The target is 3-deoxy-manno-octulosonate cytidylyltransferase from Pseudobdellovibrionaceae.

Target sequence: MKIIAVIPARYASTRFPGKPLVKLKDKPLIQWVVEGAKSAKLVQEIYVATDDQRIADVVKACGGNVLMTRSECPTGTDRIFEATKDLQFDVVLNIQGDEPQITAEYIDLLAKAFLDQPGLDMATLAHPIALEDIENPNAVKVIKNANNEAIYFSRFAIPYSREKVGAQPVCEKHIGLYGYTKTFLNKFCNSEQSAIEKAESLEQLRALHLGAKIKVLSVKKPIQGVDTPEDLAKLETLLAKPKS

Starting minibinder sequence: QNYGFNYIFFADYYRRLLAEKVLGELSDEERALYAEALALLDQIAANPGDDDLLEQFAAVHKRFHDLEYARKKNQ

Predicted structure:
Amino acid sequence: MKIIAVIPARYASTRFPGKPLVKLKDKPLIQWVVEGAKSAKLVQEIYVATDDQRIADVVKACGGNVLMTRSECPTGTDRIFEATKDLQFDVVLNIQGDEPQITAEYIDLLAKAFLDQPGLDMATLAHPIALEDIENPNAVKVIKNANNEAIYFSRFAIPYSREKVGAQPVCEKHIGLYGYTKTFLNKFCNSEQSAIEKAESLEQLRALHLGAKIKVLSVKKPIQGVDTPEDLAKLETLLAKPKS
Amino acid sequence: QNYGFNYIFFADYYRRLLAEKVLGELSDEERALYAEALALLDQIAANPGDDDLLEQFAAVHKRFHDLEYARKKNQ
Repeated sequence: MKIIAVIPARYASTRFPGKPLVKLKDKPLIQWVVEGAKSAKLVQEIYVATDDQRIADVVKACGGNVLMTRSECPTGTDRIFEATKDLQFDVVLNIQGDEPQITAEYIDLLAKAFLDQPGLDMATLAHPIALEDIENPNAVKVIKNANNEAIYFSRFAIPYSREKVGAQPVCEKHIGLYGYTKTFLNKFCNSEQSAIEKAESLEQLRALHLGAKIKVLSVKKPIQGVDTPEDLAKLETLLAKPKS
Repeated sequence: QNYGFNYIFFADYYRRLLAEKVLGELSDEERALYAEALALLDQIAANPGDDDLLEQFAAVHKRFHDLEYARKKNQ
């Protein structure tokens, strides 16, 4: 089984132009992600899919591989699909270009899901949800079946809690890292947005609409992403290096 | 939305060039874009929900960043 990882990174953003190139503790954001991914053991090749030569130059300088894509890709998933059309692989991992704390352990966990389960279409991650996130529409909740496959993802608190029985939430907090088989990625990117996907603004709901099996692997900790300059400032604080 | 924080972050990006006394190293086009970027940031501060201003700023910032990158790569 050939498993590759692709990190989509575009220059344009209304809220954070040039985000992949901004410095976090002396290094461009995209360099953090490439370096975090390079020690993954279950992935044969790691690429950055980008529309921008500056991003490409940073990636090459830190020993990463580049796939040039057009600027007009609607989503990171579509960018990965465009970038990998002519590549030979069985599984592609979608690693967010704005998650500088990504580790090889997370990437290998996604890869392992496909090695362990023939016929799996898609995989993603989740972690234990904090009580304050249950009602937060920016925190995506996932509930799973007995095989740890996704039943649904929602910005709403799911499932509906009819009675206060016990203190433990039933859902987990979704982490937006994915793996897809090449066959399923092709089906996904050639399908129209589903009504539930549009209603929730959650791309993975198209996969559920298409009848995909989505394995949800549990991890202990969230991965901090950078969507805005405020997120970058918070992450600088978290990455302050104590002398121990 | 974090529009106010976007203003502070990008204003610091451009004001740092003055504080570091590197404005003389900029080309004429870079200096024009520097002035245009600061003017747009002032308008964004006065109109924080204006998506058209944010798009205009993003385009000006990209052109400035393109020229800055090309100049520094040739140094």

All structures here were computed rather than measured, and every verdict on binding is a prediction drawn from scoring a modelled interface.

## Variant 1: H65F

The first change put phenylalanine at H65, in the binder's third helix. The histidine lay against target Y11, L21 and R54, with a hydrogen bond to Y11 and a backbone hydrogen bond to R54. H65F was predicted to impair binding, and the starting design remained the baseline. The variant could not be placed reliably on the target. Phenylalanine keeps a flat ring but has no ring nitrogens, so losing the bond to Y11 was a likely cost.

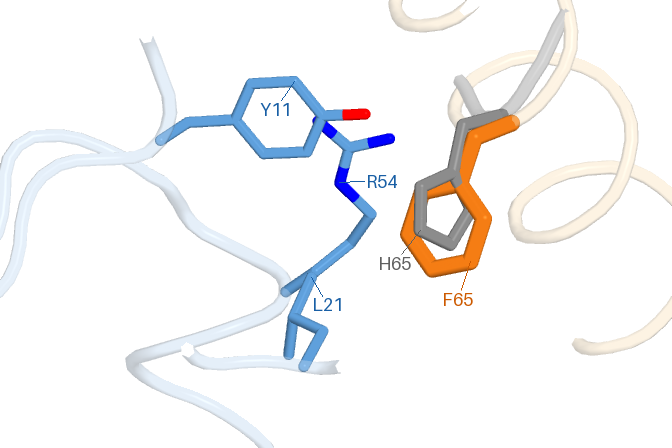
H65F laid onto the earlier design's pose, with the old side chain gray, the new one orange, and target Y11, L21 and R54 blue. In every panel, a dashed line is a polar contact in that particular model; the discussion ignores those that don't recur across predictions.

## Variant 2: A58L

Binder A58, also in helix 3, rested on target P17 and was enlarged to leucine. This variant was inferior by the score and was dropped. Its position on the target was uncertain, but a space that suited a methyl group may have been too tight for leucine.

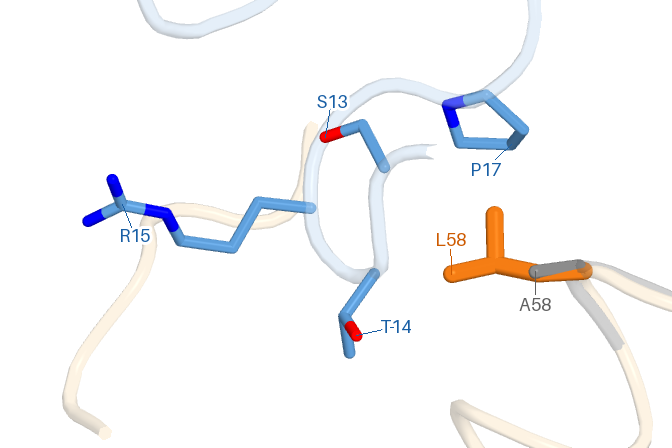
A58L superimposed on the earlier design's pose, with target S13, T14, R15 and P17.

## Variant 3: Y69F

Y69F removed the hydroxyl from a helix 3 tyrosine that leaned on target R54 and D57 and hydrogen-bonded to D57. The change was predicted to be harmful and was not kept. No dependable complex emerged. Because the ring was preserved, the result suggested that the hydroxyl's bond to the carboxylate mattered.

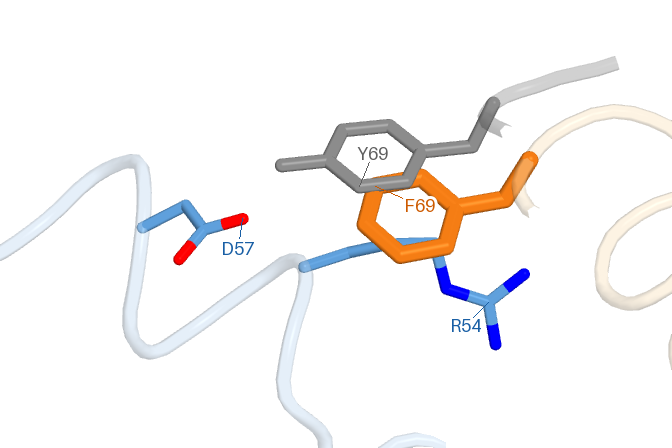
Y69F beside target R54 and D57.

## Variant 4: D66W

Tryptophan replaced binder D66, a helix 3 residue that formed a salt bridge with target R54 while sitting near the like charge of target D52. The result was expected to be a weaker binder, so the aspartate stayed. The modelling left the new contacts unresolved. Either the lost salt bridge or the bulk of the indole could have been responsible.

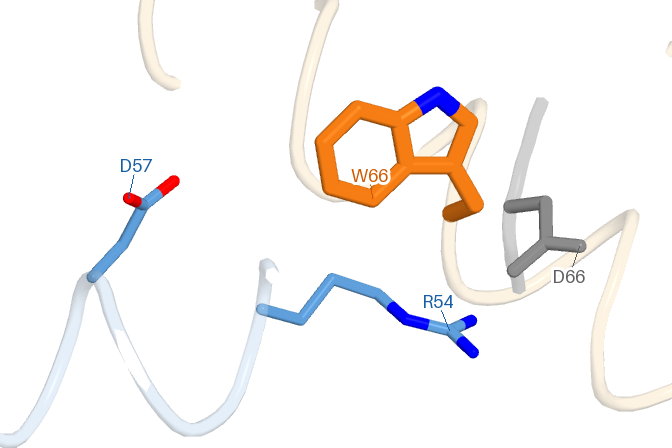
D66W with target R54 and D57.

## Variant 5: D66S

The same aspartate, the partner of target R54, was next changed to a small, neutral serine. D66S was predicted to impair binding and was set aside, with no well-defined placement. Since both a large and a small neutral residue fell short, the missing charge was the simplest shared explanation. Attraction to R54 probably outweighed any repulsion from target D52.

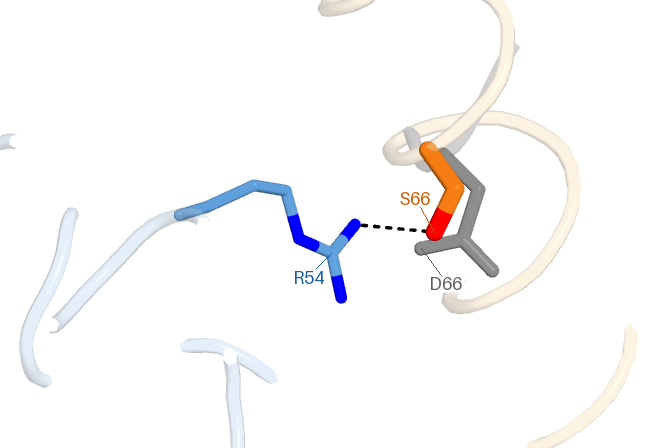
D66S next to target R54.

## Variant 6: F5V

Binder F5, in the loop before helix 1, only grazed target E230 and was changed to valine. By the score, the variant was inferior to the baseline, which stood. Its binding geometry was unclear, and so faint an original contact did not explain the loss.

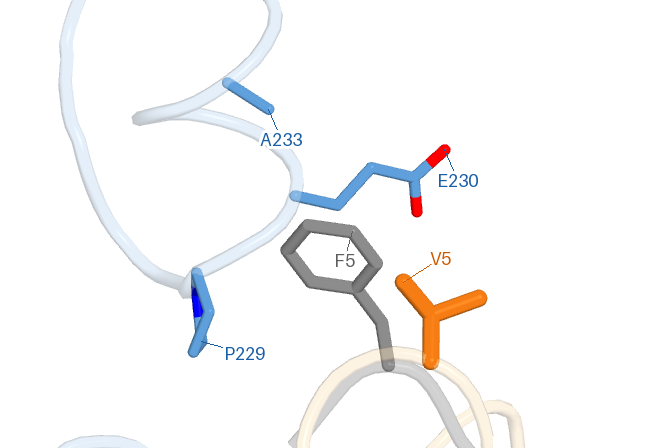
F5V overlaid on the earlier design's pose, with target P229, E230 and A233.

## Variant 7: Y69H

Histidine was tried at binder Y69, whose ring met target R54 and D57 and whose hydroxyl could donate to D57. The prediction was for weaker binding, and tyrosine was retained. There was no trustworthy model of the new contacts. Histidine can donate a hydrogen bond but is shorter, so together with Y69F this suggested a need for both a donor and tyrosine's reach.

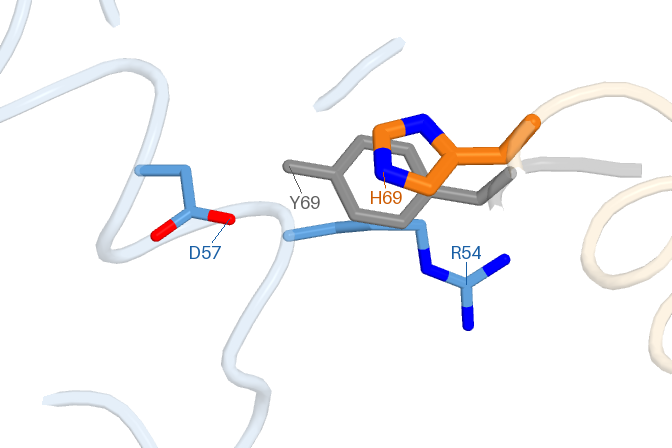
Y69H alongside target R54 and D57.

## Variant 8: F57V

F57V shortened a helix 3 side chain that lightly brushed target P17. It was predicted to be harmful and was discarded. The variant found no convincing position on the target, and the light contact offered little explanation. The ring may have supported the binder's own fold, and beta-branched valine is also less suited to a helix.

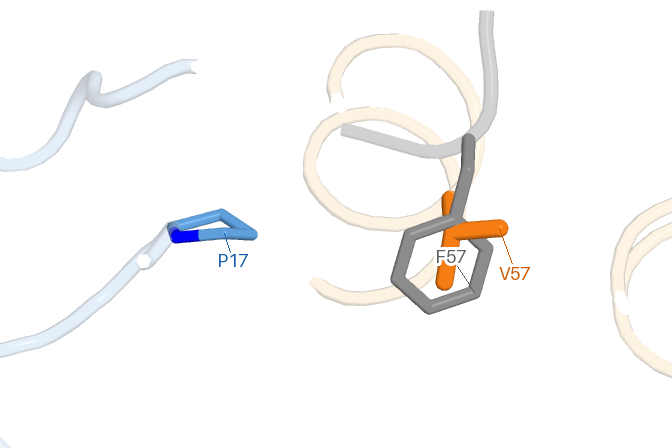
F57V placed on the earlier design's pose, with target P17.

## Variant 9: N6L

In the binder's opening loop, N6 sat against target P229 and was replaced by leucine. N6L was predicted to improve binding and became the new baseline. The leucine made only glancing contacts with target T14, R15 and P229, while binder Y69 gained packing against target Q53. The benefit may have come from a small adjustment across the interface, since the leucine's own contacts hardly accounted for it.

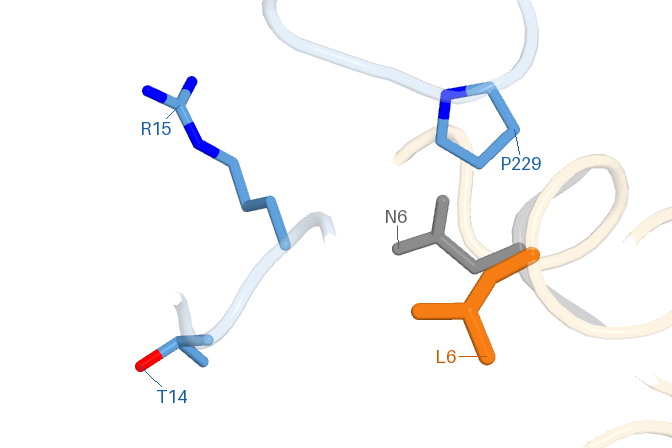
N6L among target T14, R15 and P229.

## Variant 10: K73H

Histidine replaced K73, near the end of binder helix 3. This lysine had formed a salt bridge with target D57 in the starting design but only skimmed it in the N6L baseline. The change was predicted to be harmless, though no gain, and was not carried forward. Histidine touched D57 just as lightly, suggesting that a full positive charge contributed little here.

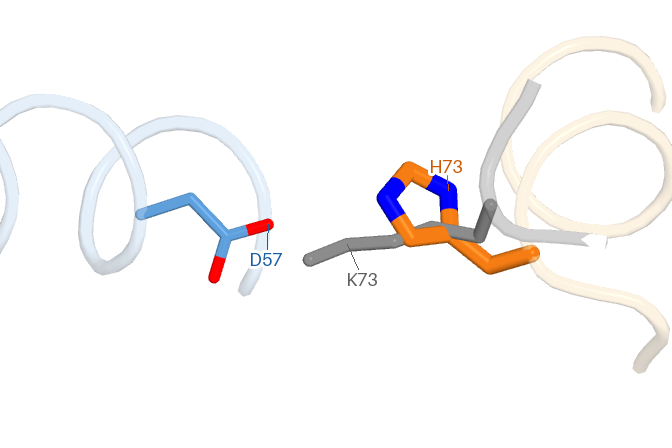
K73H near target D57.

## Variant 11: F10L

Binder F10, in helix 1, lay against target F16 and P17 and was changed to leucine. This variant was expected to be a much weaker binder, leaving the baseline as it was. It could not be docked with any certainty. Aromatic faces pack well against proline and other aromatic rings, and leucine probably could not reproduce that fit despite being hydrophobic.

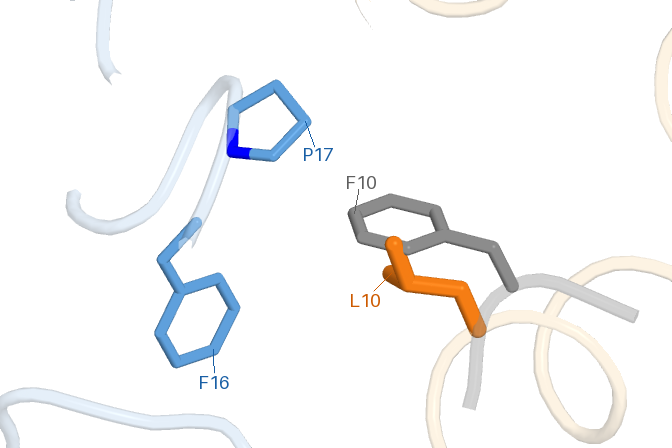
F10L with target F16 and P17.

## Variant 12: F9I

Isoleucine took the place of the neighbouring binder residue, F9, which covered a nonpolar patch of target F16, V22, P229 and L232. F9I came out inferior by the score and was not adopted. Its arrangement on the target remained uncertain. A smaller, beta-branched side chain plausibly could not span the patch as the ring had.

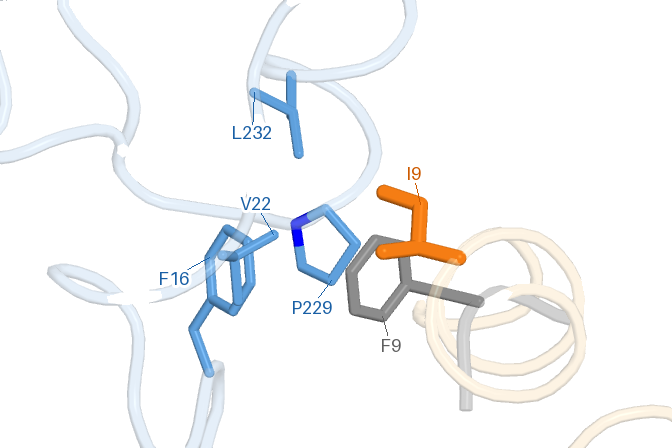
F9I with target F16, V22, P229 and L232.

## Variant 13: K73R

Binder K73, in marginal contact with target D57, was changed to arginine, preserving the charge. Predicted binding was essentially unchanged, and lysine stayed. The arginine held no consistent contact with the target. Like K73H, this pointed to a tolerant position at the edge of the interface.

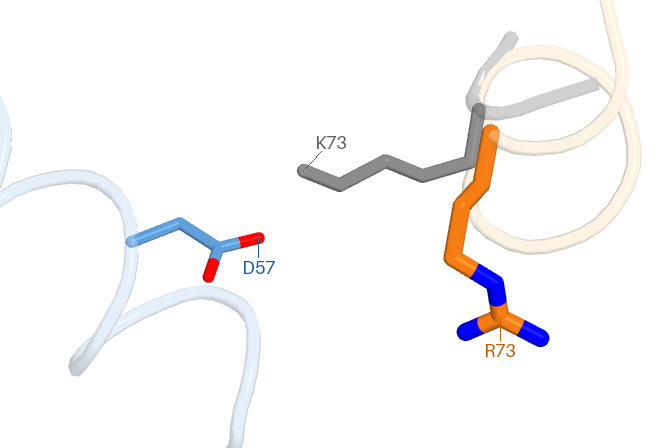
K73R and target D57.

## Variant 14: H61Y

Tyrosine replaced binder H61, a helix 3 residue in slight contact with target Y11 and P17. H61Y was predicted to improve binding greatly, and it joined N6L in the baseline.

The tyrosine itself still only brushed those two residues, but the binder shifted on the target. Binder L6 and F9 gained packing against target E230, and binder F10 against target R15, while F9 gave up target F16, V22 and L232. The larger ring may have favored a better seating of the whole binder, as its direct contacts did not explain so large a gain.

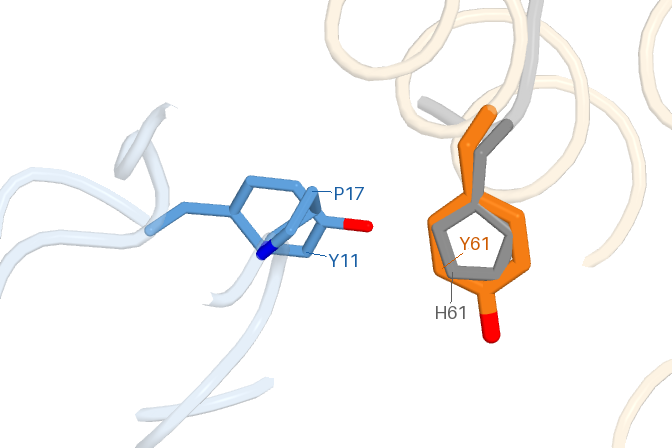
H61Y beside target Y11 and P17.

## Variant 15: Y13F

Y13F took the hydroxyl off a helix 1 tyrosine that, in this baseline, rested on target F16, V22, P229 and L232. The variant was far inferior by the score and was rejected. No reliable complex was obtained. Phenylalanine should have been able to make the same nonpolar contacts, so packing alone left the result unexplained. The hydroxyl may have helped orient the ring or stabilize the binder.

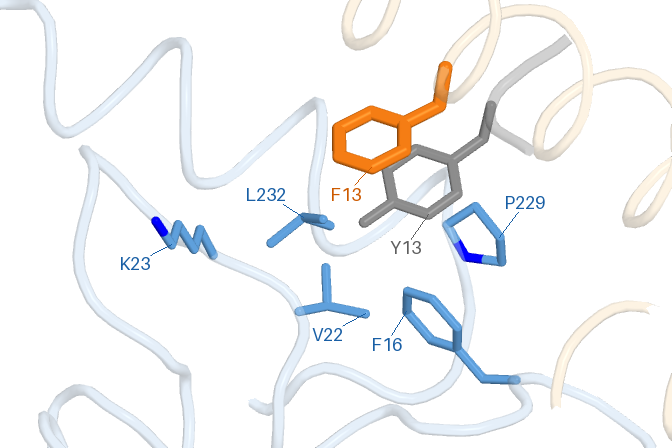
Y13F among target F16, V22, K23, P229 and L232.

## Variant 16: L6D

The binder's loop residue L6, now lying against target E230, was changed to aspartate. L6D was predicted to be helpful and was carried forward. It placed a negative charge near E230, which would ordinarily be unfavorable, but binder F5 gained packing against target R15 and T228. A plausible reading is that aspartate let the loop settle differently, and that the neighbouring ring's new contacts more than paid for the repulsion.

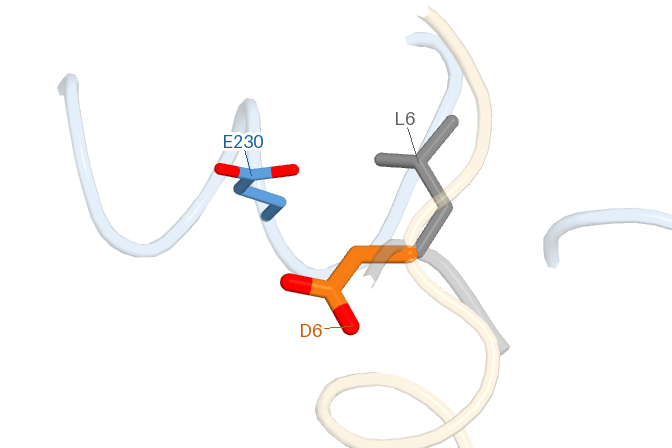
L6D next to target E230.

## The final design

The best design came from variant 16 and was expected to be a far stronger binder than the start. It differed by H61Y and N6D, the latter reached by way of leucine.

Final sequence: QNYGFDYIFFADYYRRLLAEKVLGELSDEERALYAEALALLDQIAANPGDDDLLEQFAAVYKRFHDLEYARKKNQ

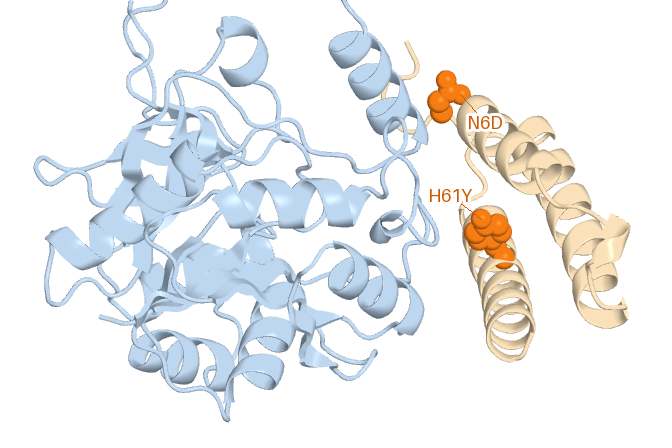
The whole final complex, with the target pale blue, the binder pale orange, and side chains that differ from the start as orange spheres.

## What this target wants

The predictions favor aromatic side chains over the target's R15, F16 and P17 loop and the nearby surface around P229 and L232. Binder F9, F10, Y13 and Y14 supplied them, with Y14, which was never varied, also hydrogen-bonding to the backbone of target P17. Phenylalanine at 10 and tyrosine at 13 looked especially important, since even conservative replacements brought large predicted losses. From helix 3, the models favor the ring of F57 and the small A58 against target P17.

Around target Y11, R54 and D57, the predictions favor specific polar partners: histidine at binder position 65 for Y11, aspartate at 66 for R54, and tyrosine at 69 for D57. Binder position 73 tolerated both alternatives tried.

Tyrosine at binder position 61 was strongly favored, and aspartate at 6 was favored alongside it, apparently through their effects on how other residues, including binder F5, met the target. The predictions argue against trading the interface's aromatic rings for aliphatic side chains, enlarging binder A58, neutralizing D66, or stripping the hydrogen-bonding groups from Y13, H65 and Y69.